User: The target is a SnoaL-like domain-containing protein from leotiomyceta. How does the starting 63-residue minibinder sit on it?

Target: MSGLDLATSQTEWPTTPVPDAVKKFIDEFFIVMDNNTPDAGERLAADFFTPTASFTITGGTYVGTEEIKISRIAAWKVVTSRAHRYLKVYTCKEDASDLLTIGLADMGLINGKTLQGNFISRIVFEDVNAPYGELRMKLFQAWGDSGPLIRALQEGQ

Starting design: MLTEKEQYIPKMVELNSKASALLDKLQKSGSIEKRFEYAKQIEKTKIELFKAGEKLLEVDAAQ

Folding the sequences together gives this model.
């Protein structure tokens, strides 16, 4: 499998250095987010977020370990496949601890339709220089355009 | 050019935070009328966010 399938494989990074561990973290995070597995919520809470982190996605904001564990229960109700890619990453500070991203999400729906939509996200790390495996987000927020999703669901009815 | 780029990033951070706070209020509201109002404010905020993102990409590409 080439690296072209990873969330950051074609990402345009800022001139401010972003540690390789952060890039790997983001790739692994979206592997968990984009795959429908029974343990996804537990893996998110344990491996990607601090105990008090804020996690905002379509459907709500989940704060802390226990809410993040259950954050994926409804994720696959009408969506059958997901693939997120970051197109461009910007630093909000002089280091990579606070990132603003612009990306694309490809989705398959239970009604057989597919869509692609833009999304914008923000990532704040507890310690951006932590070794891989010890990196954790304090905050993740993602916002997508609801219109394409709603229209695709309606057309499949 | 560079000054426009610098103004869009903090604006987008602010809009992300505003949308998240509105979503939290929506989830905690029991009133159908208030939930609808928060939903409208979230959509307006998202429109502003994506517009700012589009401008950031345009300014960035011009450099």
């Amino acid at each position: 499998m080439s690296g072209l399938d990873l969330a950051t494989s074609q990402t345009e990074w800022p001139t401010t250095p972003v540690p390789d561990a952060v890039k790997k973290f983001i790739d692994e995070f979206f592997i968990v987010m984009d795959n429908n597995t029974p343990d996804a919520g537990e893996r998110l809470a344990a491996d990607f977020f601090t105990p008090t982190a804020s996690f905002t996605i379509t459907g709500g904001t989940y704060v802390g370990t226990e809410e993040i564990k259950i954050s994926r229960i409804a994720a696959w109700k009408v969506v059958t496949s997901r693939a997120h890619r970051y197109l461009k990453v910007y630093t909000c500070k002089e280091d990579a601890s606070d990132l603003l991203t612009i990306g694309l999400a490809d989705m398959g729906l239970i009604n057989g339709k597919t869509l692609q939509g833009n999304f914008i996200s923000r990532i704040v790390f507890e310690d951006v220089n932590a070794p891989y495996g010890e990196l954790r987000m304090k905050l993740f927020q993602a916002w997508g355009d609801s219109g394409p999703l709603i229209r695709a669901l309606q057309e499949g009815q | 050019m560079l000054t426009e780029k610098e103004q869009y990033i903090p604006k987008m951070v602010e809009l992300n935070s505003k949308a998240s706070a509105l979503l939290d209020k929506l989830q905690k509201s029991g009133s159908i009328e208030k939930r609808f109002e928060y939903a409208k404010q979230i959509e307006k905020t998202k429109i502003e966010l994506f517009k700012a993102g589009e401008k950031l990409l345009e300014v960035d590409a011009a450099q």

Expert: Two binder helices lie across the target's strands. Binder A19, L23, K46 and L49 gather around target W143, while M12, L49 and F50 cover target I120. Binder K5, I9, L56 and D60 meet target Y90.

All structures and binding effects here are predicted from modelled interfaces, not measured. Each variant is compared with the template, the best design so far, and its mutations carry forward only if it does better.

User: What do M12→Q and A19→G do? Binder M12 rests on target L100 and I120, and A19 on W143.

Expert: The modelled interface deteriorates sharply. Q12 reaches only L100, and G19 hardly meets W143. Both probably remove hydrophobic cover, and glycine may also loosen the helix.

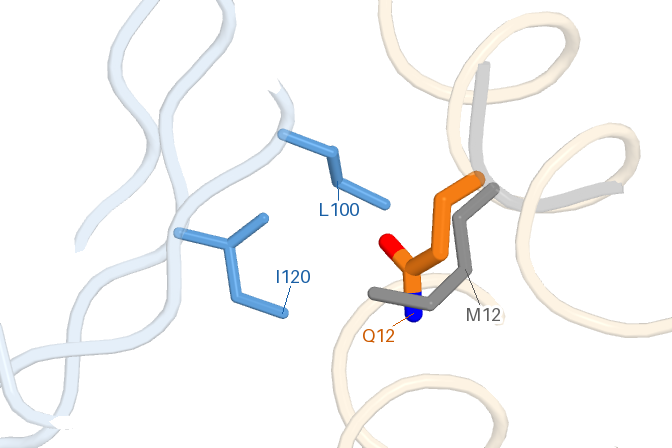
M12→Q beside target L100 and I120, with the old side chain gray, the new one orange and target residues blue. Here and below, any dashes link polar atoms that lie close in one sampled model; the text counts only contacts that most of the models share.

User: And S17→R with L23→F? Binder S17 grazes target R122 and Q141, while L23 lies against G60 and W143.

Expert: Predicted binding is reduced. R17 finds no lasting partner, and although F23 adds target G59, binder S20 loses its hydrogen bond to T56. The ring may shift the helix, or R17 may be repelled by R122.

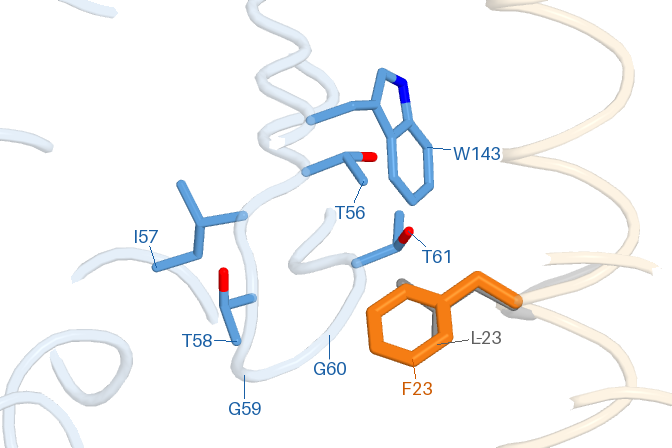
L23→F near target G59, G60 and W143.

User: Binder D60 forms a salt bridge with target K88 and a hydrogen bond with Y90, but sits near the like-charged E12. What about D60→Y?

Expert: The predicted effect is strongly negative, and the binder has no reliable placement. Tyrosine is bulky and cannot form the salt bridge, which apparently outweighs any relief from E12.

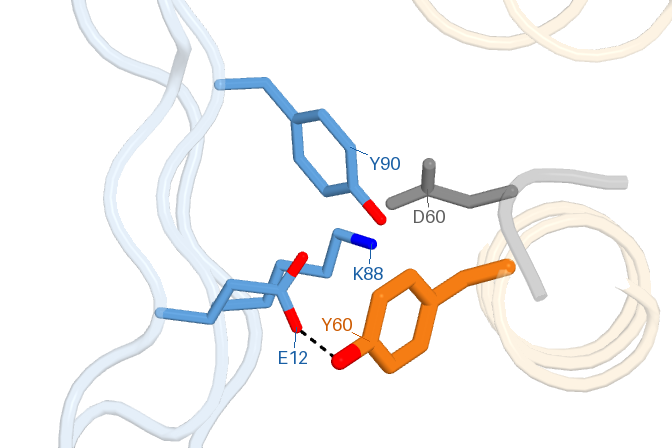
D60→Y with target E12, K88 and Y90.

User: Binder I42 only brushes target W143. What happens with I42→A?

Expert: Predicted binding is greatly reduced. A42 has no steady contact, but so small a loss hardly explains the result. Isoleucine may brace the binder's two helices.

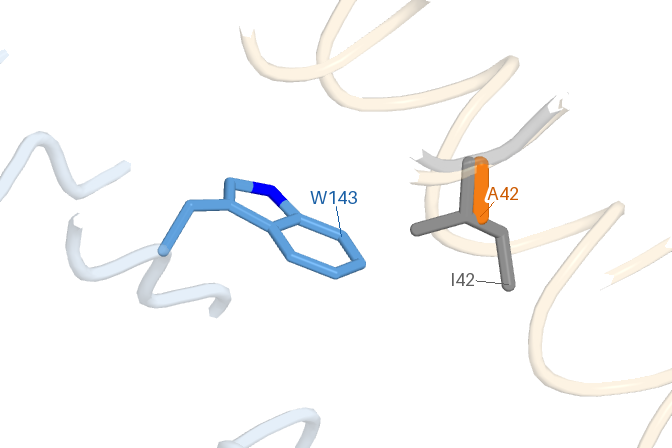
I42→A beside target W143.

User: What of A19→E with L23→A? Both binder residues touch target W143, and L23 also meets G60.

Expert: The modelled interface deteriorates severely, leaving the docking uncertain. A charge beside the tryptophan and a smaller hydrophobic neighbour could each be responsible.

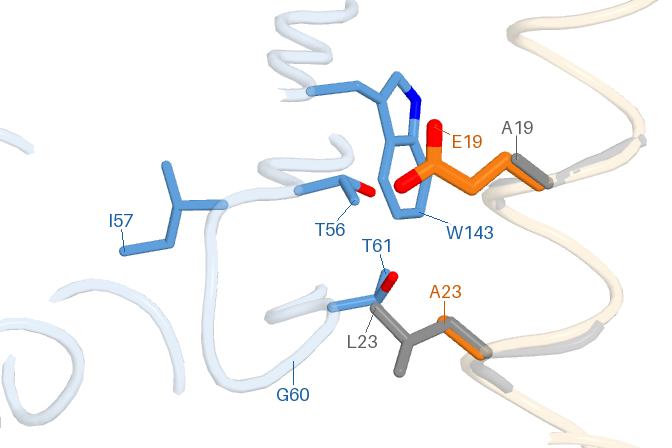
L23→A and A19→E, laid onto the template's pose near target G60 and W143.

User: How does L57→E fare? Binder L57 leans on target K88 and I102.

Expert: Predicted binding is essentially unchanged, so the template stays. E57 keeps I102 but makes no salt bridge with K88, and the binder's V13–R122 contact and S20–T56 hydrogen bond disappear. This position may be exposed enough to tolerate a charge.

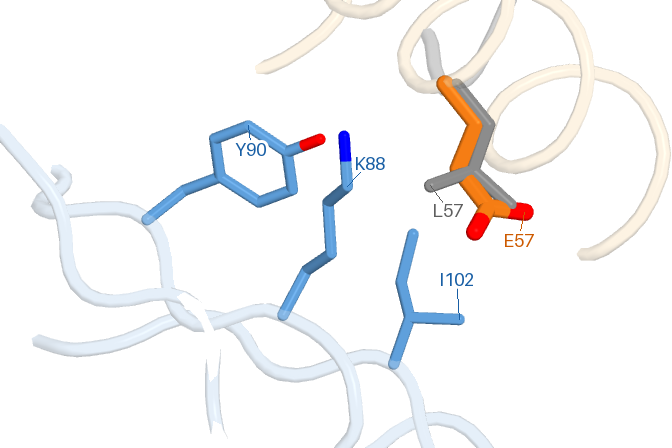
L57→E with target K88, Y90 and I102.

User: And I9→V with I42→S? Binder I9 sits against target Y90 and C92, and I42 skims W143.

Expert: This pair has a large negative predicted effect. V9 keeps both partners, but S42 has none, and binder V13, S20 and Q27 lose contacts with R122, T56 and G60, respectively. The result with I42→A makes position 42 a suspect, though valine may contribute.

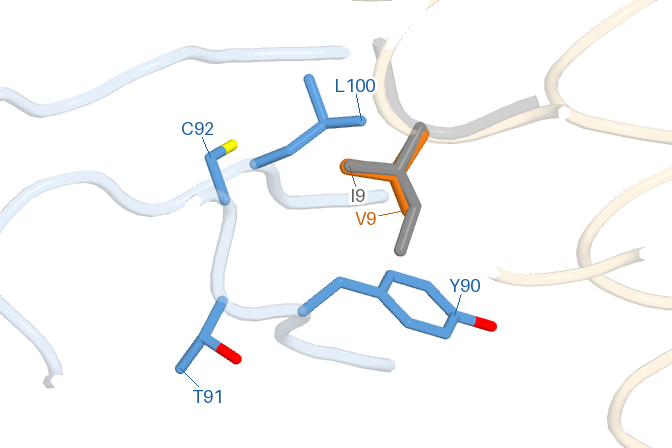
I9→V beside target Y90 and C92.

User: Binder N16 hydrogen-bonds to target W143, and L56 touches Y90. What follows from N16→F with L56→F?

Expert: Predicted binding is much reduced, with no trustworthy pose. One or both rings may be too bulky for the space.

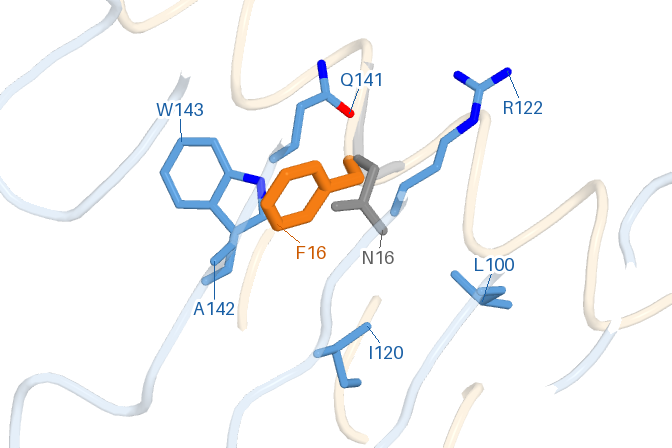
N16→F, laid onto the template's pose near target I120, R122 and W143.

User: What about I9→Q with S20→T? Binder I9 contacts target Y90 and C92, while S20 hydrogen-bonds to T56 and Q141.

Expert: The modelled interface deteriorates. Q9 meets Y90 and L100 and hydrogen-bonds to the T91 backbone, while T20 keeps its bond to Q141 but merely touches T56. Binder N16 gains Q141, yet both positions 9 and 13 lose C92, perhaps costing more than the new bond repays.

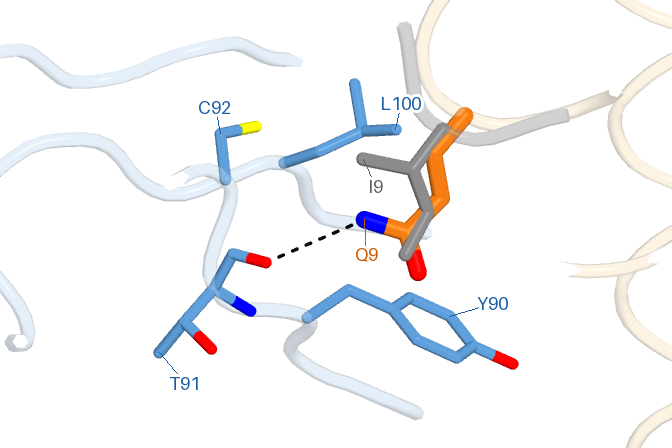
I9→Q among target Y90, T91, C92 and L100.

User: And P10→L with L57→M? Binder P10 has no regular target partner, and L57 meets K88 and I102.

Expert: The predicted effect is positive, and this becomes the template. L10 stays off the target and M57 keeps the same partners, while binder V13 loses C92 and R122, and S20 loses its bond to T56. The contacts don't explain the gain. Replacing proline may steady the first helix, or flexible methionine may fit better.

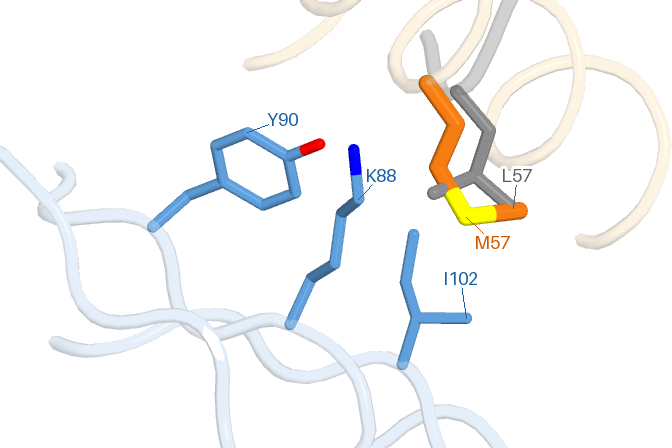
L57→M beside target K88, Y90 and I102.

User: In this template, binder E43 hydrogen-bonds to target S146, and I9 still touches Y90 and C92. What do I9→L and E43→K do?

Expert: They greatly reduce predicted binding. L9 trades C92 for L100, K43 has no stable contact, and binder K46 also loses its bond to S146. Reversing the charge next to K46 may unsettle that end of the interface.

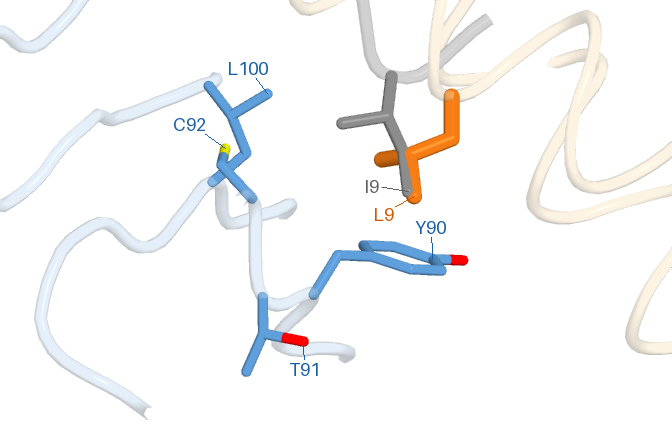
I9→L near target Y90, C92 and L100.

User: What if those two residues, with the same partners, change by I9→V and E43→R?

Expert: Again the modelled interface deteriorates sharply. V9 keeps Y90 and C92 and adds L100, and binder V13 and S17 both reach R122, but R43 leaves S146. A positive charge at 43 is common to both variants, although each also alters I9.

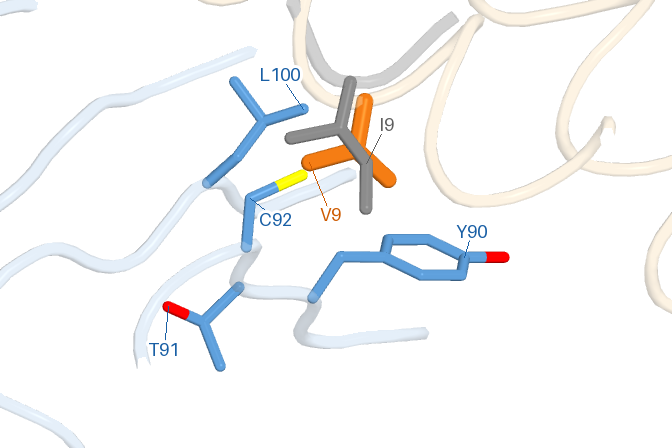
I9→V with target Y90, C92 and L100.

User: Binder F50 spans target N118, F119, I120, G144 and D145, while M57 touches K88 and I102. How do F50→H and M57→D fare?

Expert: The predicted effect is heavily negative, and the binder's position becomes unclear. Polar histidine probably covers this patch poorly. Glutamate was tolerated at 57, but aspartate is shorter and less suited to helices, so it may share the blame.

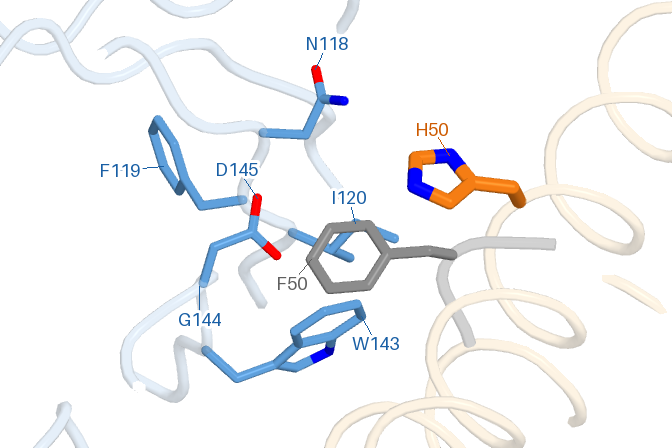
F50→H beside target N118, F119, I120 and G144.

User: And I9→F with L56→N? Both binder residues rest on target Y90, and I9 also on C92.

Expert: Predicted binding is far weaker, and no dependable arrangement emerges. F9 may crowd Y90, while N56 would withdraw hydrophobic cover from it.

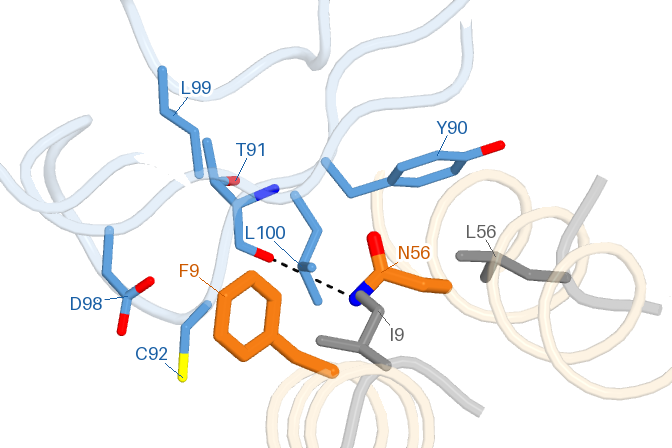
I9→F and L56→N around target Y90, C92 and L100.

User: What about L49→R with M57→L? Binder L49 lies on target I120 and W143, and M57 on K88 and I102.

Expert: The modelled interface deteriorates drastically, with no convincing pose. The starting design docks with leucine at 57, so the likelier cause is arginine's charge entering a hydrophobic patch.

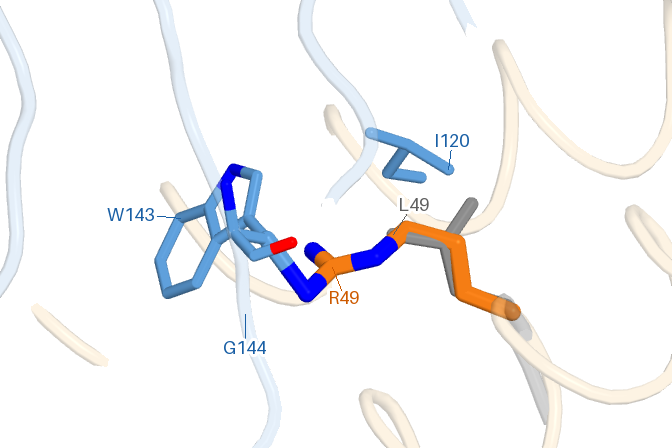
L49→R near target I120, W143 and G144.

User: What does N16→L do? Binder N16 makes a hydrogen bond to target W143.

Expert: Predicted binding is improved, and the template takes this mutation. L16 gives up the bond but nestles against W143 and R122, while binder I9 gains L100. A medium-sized hydrophobic side chain seems to suit the space between the tryptophan ring and the arginine's stem.

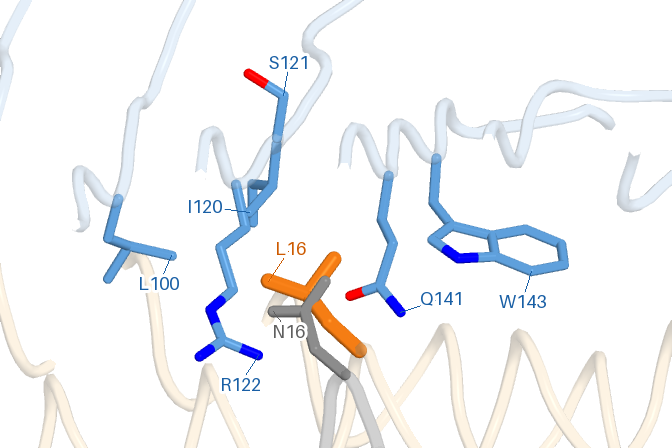
N16→L between target R122 and W143.

User: Which design is best overall, and what does this target want?

Expert: The best carries P10→L, N16→L and L57→M. Its modelled interface is confident and much improved over the start.

Final design: MLTEKEQYILKMVELLSKASALLDKLQKSGSIEKRFEYAKQIEKTKIELFKAGEKLMEVDAAQ

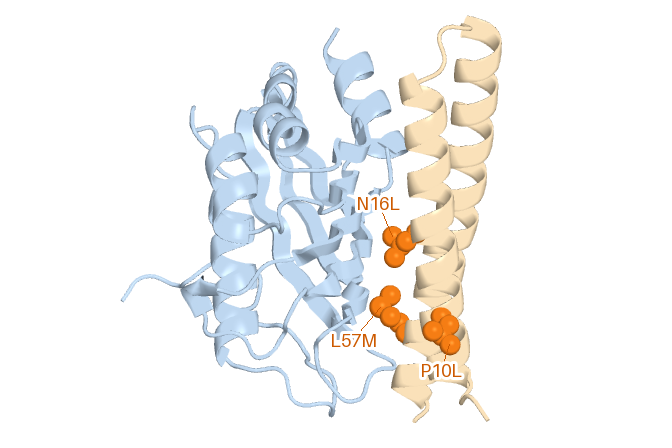
The final complex, with the target pale blue, the binder pale orange and the mutated side chains as orange spheres.

The predictions favor hydrophobic cover over target W143, I120 and L100, supplied by binder M12, L16, A19, L23, L49 and F50. Around target Y90, they favor I9 and L56, with acidic D60 pairing with K88. At the other end, binder K46 hydrogen-bonds to the G144 backbone and S146, and Q27 to the T61 backbone. Away from the main contacts, they favor keeping I42 and perhaps having leucine rather than proline at 10. Position 57 accepts leucine, methionine or glutamate.

They disfavor polar or charged replacements in the hydrophobic centre, aromatic rings at 9, 16, 56 or 60, a small residue at 42 and a positive charge at 43. Most of those warnings rest on paired mutations, and only N16→L, D60→Y, I42→A and L57→E show the predicted effect of a single change.